# Mutations at a nanobody interface with Immunity protein 53

## The starting complex

The starting design is a 126-residue nanobody (VHH) directed at Immunity protein 53 from Eubacteriales, whose sequence here may represent a single domain.

Target: MSIDKFWIAYEYDREKMTAERVYRYDHGLMERKKIDGTWFEEREALCIFCGEDWDYEDITEEEANKITVKF

Starting nanobody: QVQLVESGGGLVQAGGSLRLSCAASGRTDSIRIMGWFRQAPGKEREIVGAIRLVFDQTYYADSVRGRVTISRDYAQNTVYLQMNSLKPEDTAVYYCAATTGSVGRDPRSPEVYEYWGQGTQVTVSS

A model of the two together, with the target as the first chain:
């Protein structure tokens, strides 16, 4: 697994396959998943990694694609 | 396979400082997060801090916040824990831990970490 590519979720419920927020990162491109299942670039979310916000968890690409975001 | 070796522990007076090292070897190219944990006698192993290697994002437990710093040496695959203003309650065995992948769990929890060092003793006298 490359450190240049990862997926994270906030408030991930594995039984329901839902989360409040899902992001994917690929070589500097930071994208957030929308409720309709599409992705949009949100560069401001890179601030997650500038501070001490570790309330997210790492997830797989497969999980990120299957998760339904709540908002 | 990843191997982790801690060093730098020892006996120190309260108010003193120590720098712990964790050298990683083996298949280190896929390590995503390295953590420092500690376990005092009769207590559960607890997180001290962690570093996410993509951006060197750090986390510190409240009990040590402001007194410890995690840093790394990319060339030597080594992570450091600088501890300052040490207190007797910091006395514990300190463990380095690493994980190579997402398991869908809180990376601050010990169960997330796949690889562990043997530990190094830190003793802080009053």

All structures and binding effects described here are computed predictions, not measurements. Numbering is sequential along each chain, not an antibody scheme. Mutations are always in the nanobody, and each mutant is compared with the reference, the best design up to that point.

The nanobody initially sits over target Trp54, packing against it with Ile33 of CDR1, Ala50, Arg52, Gln57 and Tyr59 of CDR2, and Pro107 of CDR3. Its Val54 and Phe55 cover hydrophobic surface that includes target Phe6 and Phe49. Nanobody Arg32 and Arg52 form salt bridges with target Asp58, and framework Arg65 pairs with target Glu52.

## The CDR3 edge and the CDR2 core

The first mutant changes glycine 104 to serine, at a CDR3 position that makes a backbone hydrogen bond with target Asp58. Predicted binding is essentially unchanged. The serine backbone bonds to target Arg14 instead, probably an even exchange.

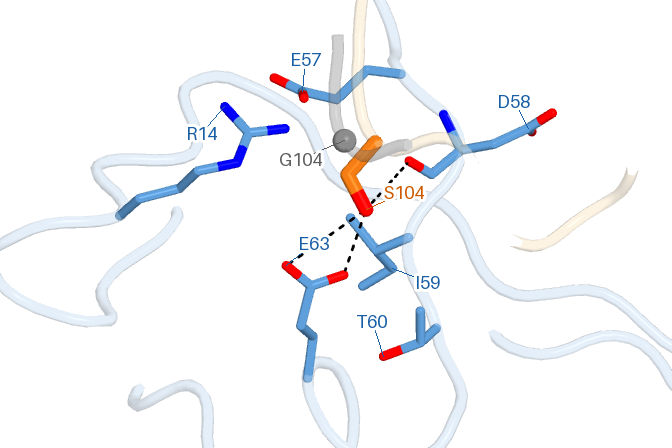
Glycine 104 to serine near target Arg14, Glu57 and Asp58, with the old side chain gray, the new one orange and target residues blue. In every panel, a dashed line is a polar contact in that particular model; the text follows the consensus of the predictions, so the two can differ.

Glutamine 57 to arginine replaces a residue that packs against target Phe49 and Trp54 and hydrogen-bonds to Trp54, Tyr56 and the backbone of Ile48, Gly51 and Asp53. This is predicted to diminish binding. No reliable pose emerges; arginine may be too long for this closely bonded site.

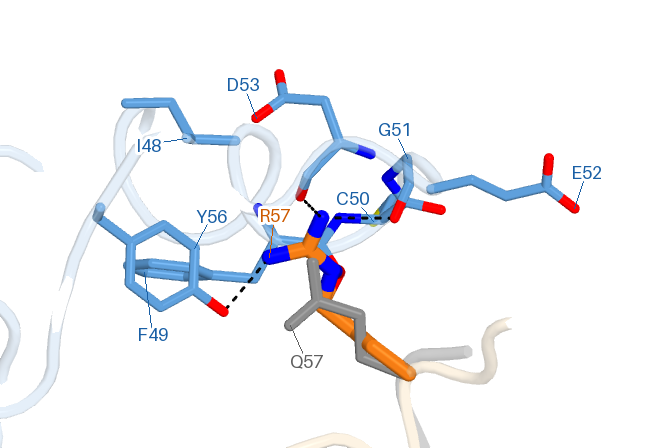
Glutamine 57 to arginine near target Ile48, Phe49, Gly51, Asp53 and Tyr56.

Arginine 52 to glutamate reverses a charge that pairs with target Asp58, on a side chain lying against target Phe6 and Trp54. The change is predicted to diminish binding. The mutant cannot be placed with confidence, but repulsion from this acidic surface is a plausible cause.

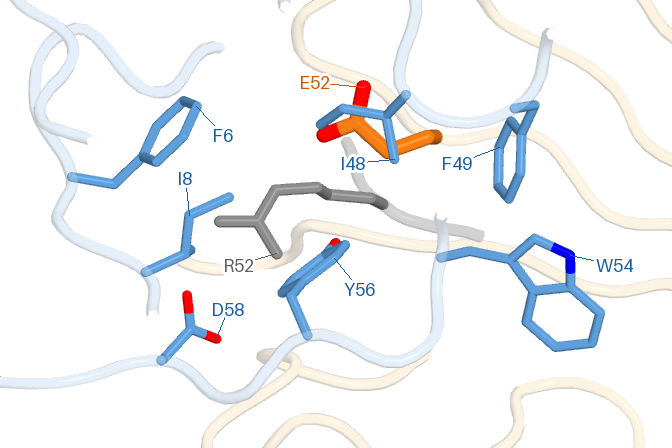
Arginine 52 to glutamate near target Phe6, Trp54 and Asp58.

The next mutant combines phenylalanine 55 to threonine, glutamine 57 to histidine and glutamate 114 to aspartate. Phe55 rests on target Tyr25, Leu46 and Phe49, Gln57 makes the bonds described above, and Glu114 has no stable contact. Together they are predicted to boost binding, and the mutant becomes the reference.

The pose shifts. Thr55 packs against target Phe6, Phe49 and Tyr56 and hydrogen-bonds to Tyr56. His57 keeps most of glutamine's bonds and adds packing on target Ile48, while Asp114 still lacks a partner. Nanobody Arg52 trades its salt bridge for hydrogen bonds to the backbone of target Trp54 and Tyr56. CDR2 may fit better, but no single mutation can be credited.

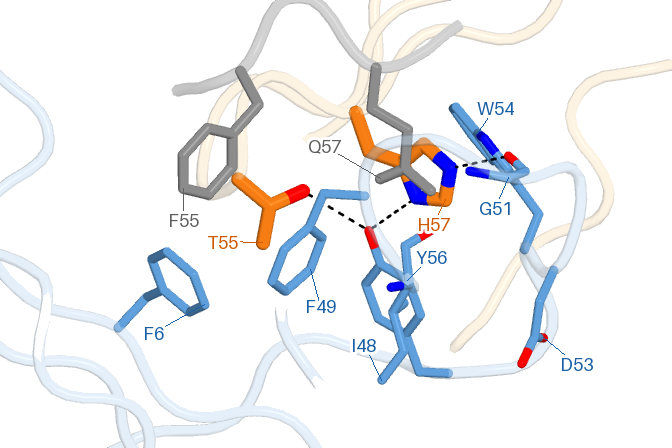
Phenylalanine 55 to threonine and glutamine 57 to histidine near target Phe6, Phe49, Trp54 and Tyr56.

Threonine 55 to aspartate alters the new contact with target Phe6, Phe49 and Tyr56. It is predicted to diminish binding sharply. The pose becomes uncertain, perhaps because burying a charge among aromatic rings is costly.

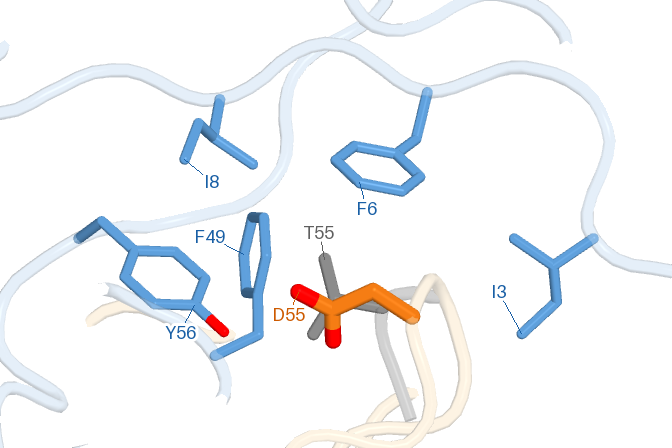
Threonine 55 to aspartate, overlaid on the earlier pose, near target Phe6, Phe49 and Tyr56.

## CDR3 and neighboring loop positions

In the shifted pose, nanobody Gly104 only grazes target Tyr56 and Glu57. Changing glycine 104 to lysine has no clear predicted effect. The lysine packs against target Glu57 but approaches the like charge of Arg14, and the effects may cancel.

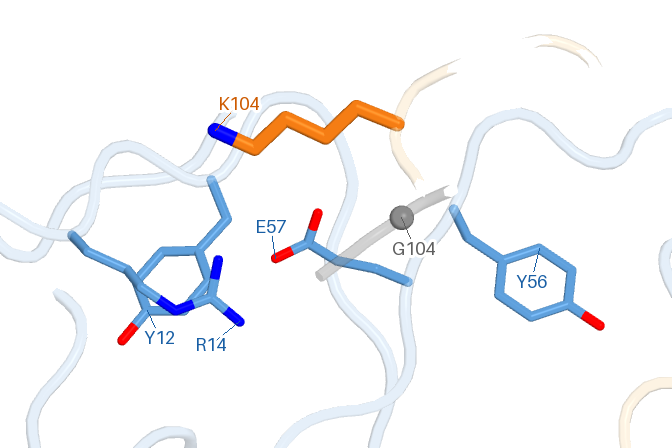
Glycine 104 to lysine near target Arg14, Tyr56 and Glu57.

Glycine 104 to leucine puts a hydrophobic group at the same lightly contacting position. Binding is predicted to stay about level. Leucine rests on target Asp55, which presumably offers it little nonpolar surface.

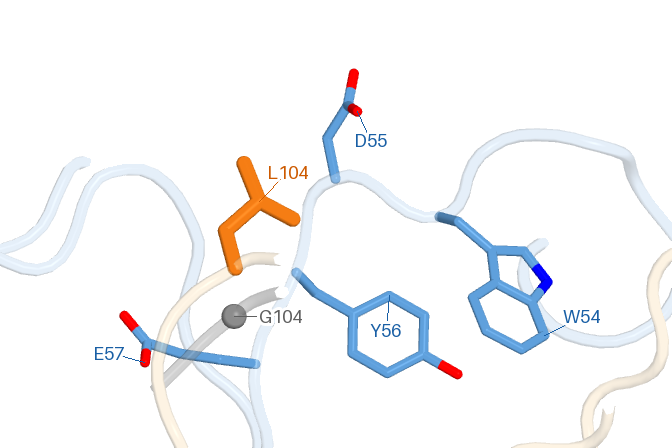
Glycine 104 to leucine near target Asp55, Tyr56 and Glu57.

Another mutant joins arginine 32 to serine, threonine 55 to alanine and glycine 104 to aspartate. Arg32 pairs with target Asp58, Thr55 sits among the aromatic rings, and Gly104 makes little contact. The combination is predicted to diminish binding. Ser32 scarcely reaches target Asp58, and Ala55 retains only Phe49. These losses may outweigh a new salt bridge from Asp104 to target Arg14, although the contributions cannot be separated.

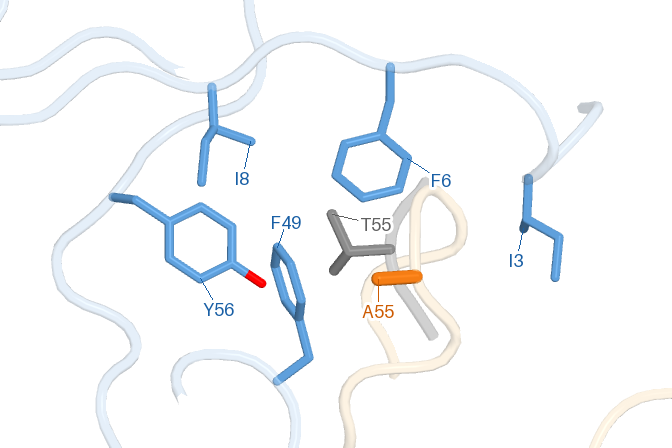
Threonine 55 to alanine near target Phe6, Phe49 and Tyr56.

## Around target Trp54

Proline 107 to alanine changes a CDR3 residue that packs against target Trp54. The mutation is predicted to boost binding and is carried forward. Alanine keeps that packing. Nanobody Arg65 gains packing on target Glu52, while His57 loses a hydrogen bond to Trp54 and Tyr74 leaves target Ile3. These contacts do not explain the gain, though a less constrained loop might.

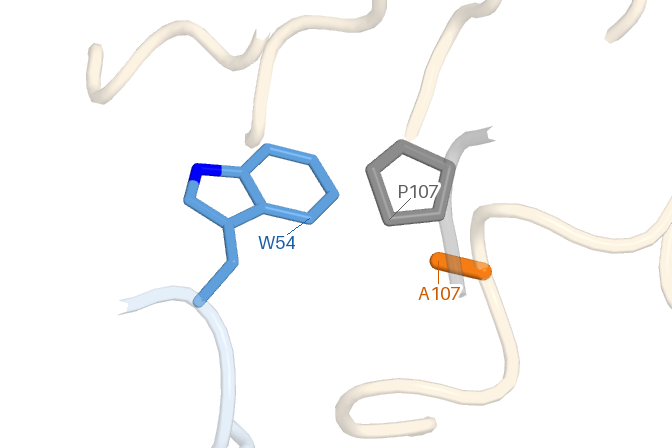
Proline 107 to alanine beside target Trp54.

Threonine 58 to histidine enlarges a CDR2 residue that only brushes target Gly51 and Trp54. Predicted binding diminishes greatly. No dependable pose is found, and the ring may disturb the neighboring nanobody residues His57 and Tyr59.

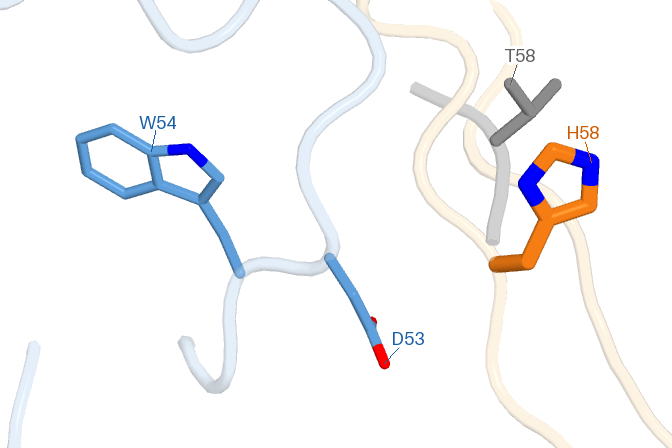
Threonine 58 to histidine near target Asp53 and Trp54.

Glycine 104 to aspartate is now tested alone, with the glycine lying loosely along target Trp54 to Glu57. It is predicted to diminish binding severely. This time the aspartate makes no salt bridge and only skims target Glu57, and nanobody Arg65 loses its packing on target Glu52. Since serine, lysine and leucine are tolerated in earlier references, negative charge near target Asp55 and Glu57 is a likely cause.

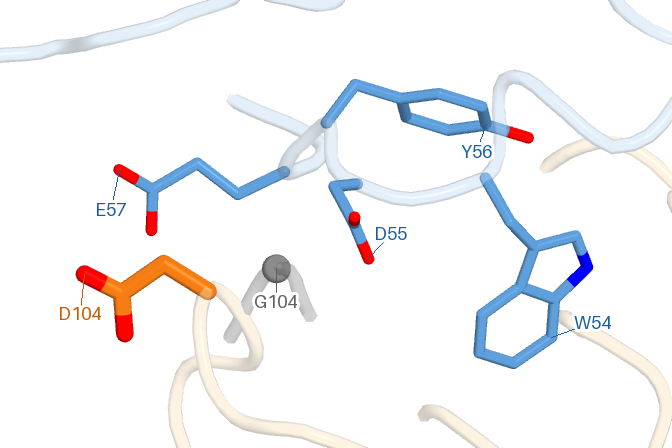
Glycine 104 to aspartate near target Asp55, Tyr56 and Glu57.

Threonine 58 to proline revisits the faint contact with target Gly51 and Trp54. The model predicts a boost in binding, making this mutant the reference. Proline touches the target just as lightly, but nanobody His57 now packs against target Tyr56. The compact ring may hold the local backbone in a favorable shape.

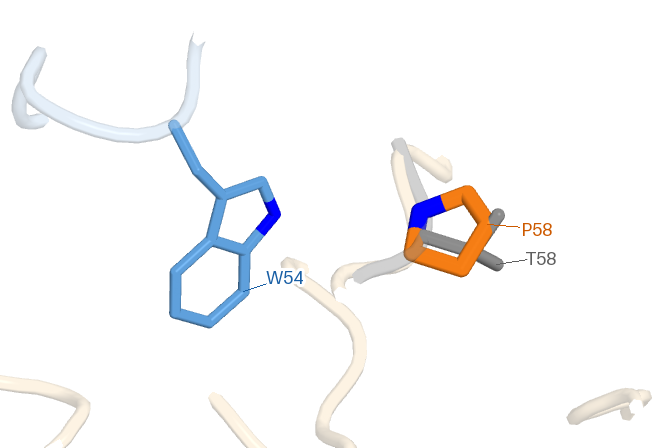
Threonine 58 to proline near target Trp54.

## The polar rim and the aromatic patch

Serine 102 to glutamate replaces a CDR3 residue that hydrogen-bonds to target Arg14, Glu57 and the backbone of Asp58. Binding is predicted to diminish. Glutamate forms a salt bridge with target Arg14 but gives up those hydrogen bonds and nears the like-charged Glu63. A neutral hydroxyl probably suits these mixed charges better.

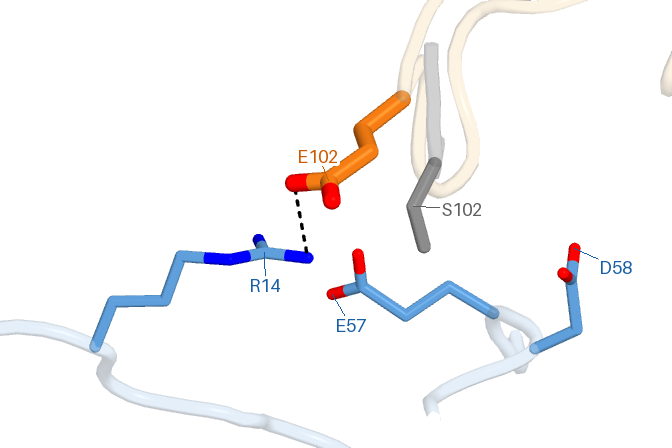
Serine 102 to glutamate near target Arg14, Glu57 and Asp58.

Threonine 55 to isoleucine removes the hydroxyl from the residue that meets target Phe6, Phe49 and Tyr56. The mutation is predicted to diminish binding substantially. Isoleucine touches the same rings but cannot hydrogen-bond to Tyr56. Nanobody Val54 also loses target Phe6 and Asp58, and Arg32 loses its packing on Asp58, suggesting that added bulk displaces the loops.

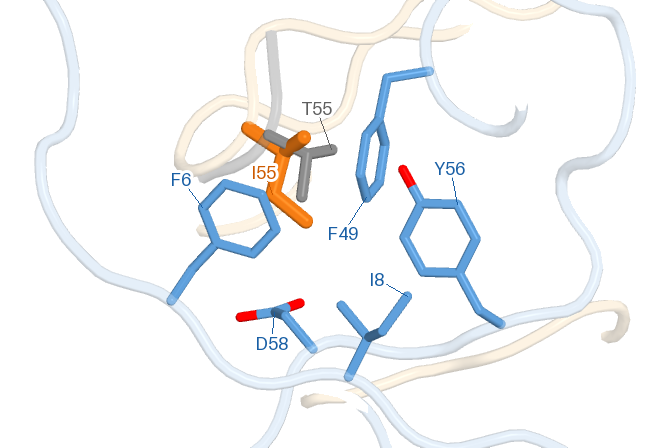
Threonine 55 to isoleucine near target Phe6, Phe49 and Tyr56.

## CDR2 across the Trp54 face

Alanine 50 to glutamate lengthens a small side chain lying against target Trp54. A large drop in binding is predicted. Glutamate still meets the tryptophan, but nanobody Arg108 loses its salt bridge with target Asp55, and Arg32 its packing on Asp58. The site probably tolerates the extra bulk or charge poorly.

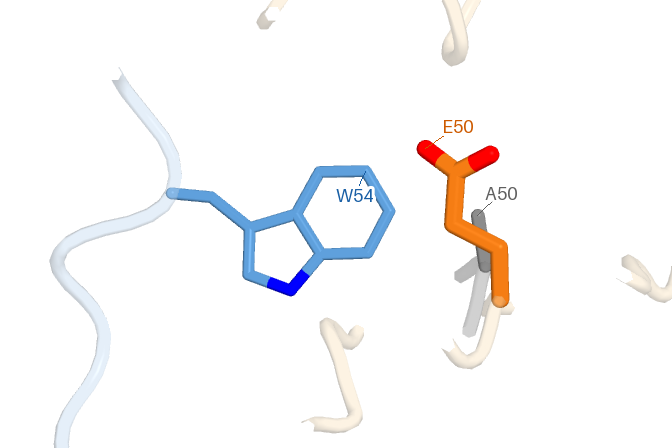
Alanine 50 to glutamate beside target Trp54.

Tyrosine 59 to phenylalanine removes the hydroxyl from a ring packed against target Trp54. Predicted binding holds steady, and the reference keeps tyrosine. Phenylalanine makes the same contact, so the hydroxyl appears dispensable.

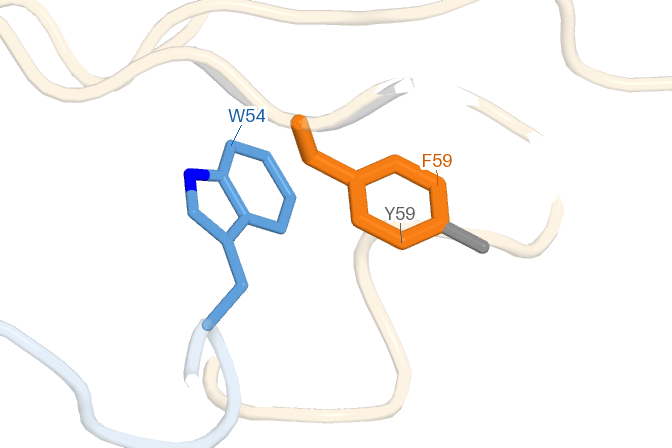
Tyrosine 59 to phenylalanine beside target Trp54.

Arginine 52 to phenylalanine replaces a residue that packs against target Trp54 and Tyr56 and bonds to their backbone. This is predicted to diminish binding markedly. No convincing pose results. Like glutamate, phenylalanine lacks the positive charge and hydrogen-bond donors that this position seems to need.

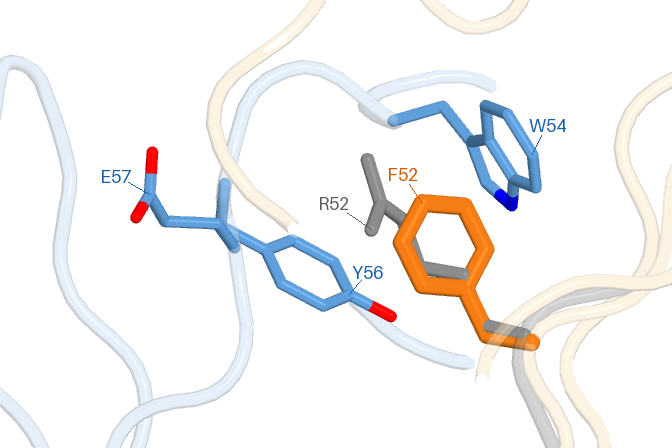
Arginine 52 to phenylalanine, overlaid on the earlier pose, near target Trp54 and Tyr56.

Tyrosine 59 to asparagine exchanges the ring on target Trp54 for a small amide. The mutant's predicted binding is diminished. Asparagine still touches Trp54 and hydrogen-bonds to target Glu52, and nanobody Ile47 and Tyr60 gain contacts. However, nanobody Ile33 and Arg52 no longer pack on Trp54, so an aromatic ring here may keep the tryptophan seated.

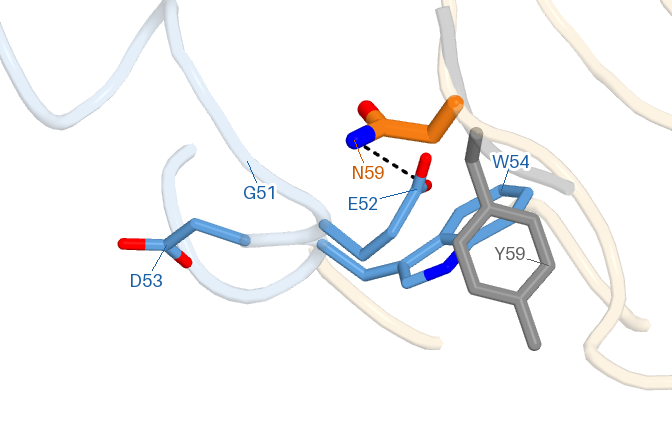
Tyrosine 59 to asparagine near target Glu52 and Trp54.

A further mutant combines leucine 53 to tryptophan, valine 54 to isoleucine and valine 103 to tyrosine. Val54 packs on target Phe6 and Asp58, whereas Leu53 just reaches target Ile3, and Val103 skims target Tyr56 and Glu57. The set is predicted to diminish binding. Trp53 and Tyr103 make only marginal contact, and Ile54 keeps only target Phe6. Nanobody Ser102 and Arg105 lose their bonds to target Arg14 and Glu11, respectively. The added bulk may unsettle the rim, but no one mutation can be blamed.

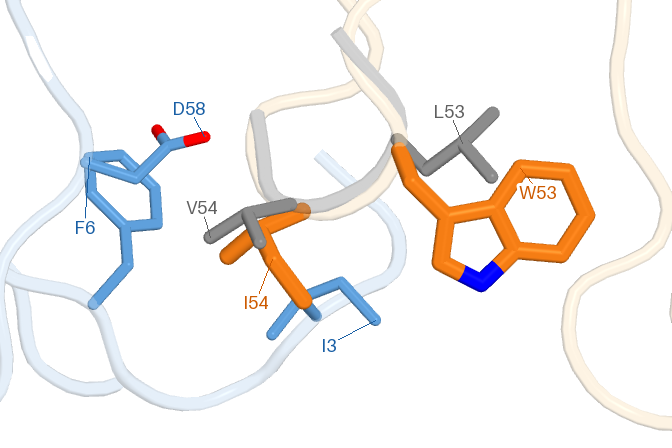
Leucine 53 to tryptophan and valine 54 to isoleucine near target Ile3, Phe6 and Asp58.

## The resulting design

The best design carries phenylalanine 55 to threonine, glutamine 57 to histidine, threonine 58 to proline, proline 107 to alanine and glutamate 114 to aspartate. It is predicted to bind far better than the start, with moderate confidence in the modelled interface.

Final nanobody: QVQLVESGGGLVQAGGSLRLSCAASGRTDSIRIMGWFRQAPGKEREIVGAIRLVTDHPYYADSVRGRVTISRDYAQNTVYLQMNSLKPEDTAVYYCAATTGSVGRDARSPEVYDYWGQGTQVTVSS

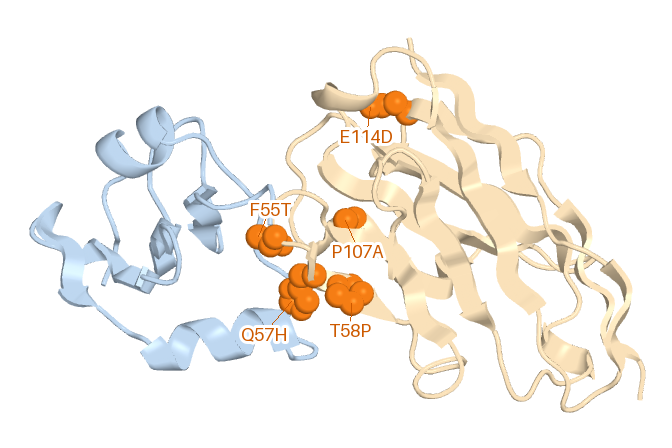
The final complex, with the target pale blue, the nanobody pale orange and side chains that differ from the start as orange spheres.

## What the target favors

The predictions favor a close fit around target Trp54, with small nanobody side chains at 50 and 107, an aromatic ring at 59, and arginine at 52 to bond with the target backbone. Against target Phe6, Phe49 and Tyr56, they favor a small, uncharged hydrogen-bonding residue, threonine, at nanobody position 55. Histidine at 57 combines packing with hydrogen bonds, and proline at 58 appears to support it.

At the rim, the favored design keeps a neutral hydroxyl at 102 and pairs nanobody Arg32, Arg65, Arg105 and Arg108 with target Asp58, Glu52, Glu11 and Asp55, respectively. Position 104 accepts several side chains without gain. The predictions argue against acidic residues at 50, 52, 55, 102 and 104, against replacing Thr55 with isoleucine or Arg52 with phenylalanine, and against arginine at 57 or histidine at 58.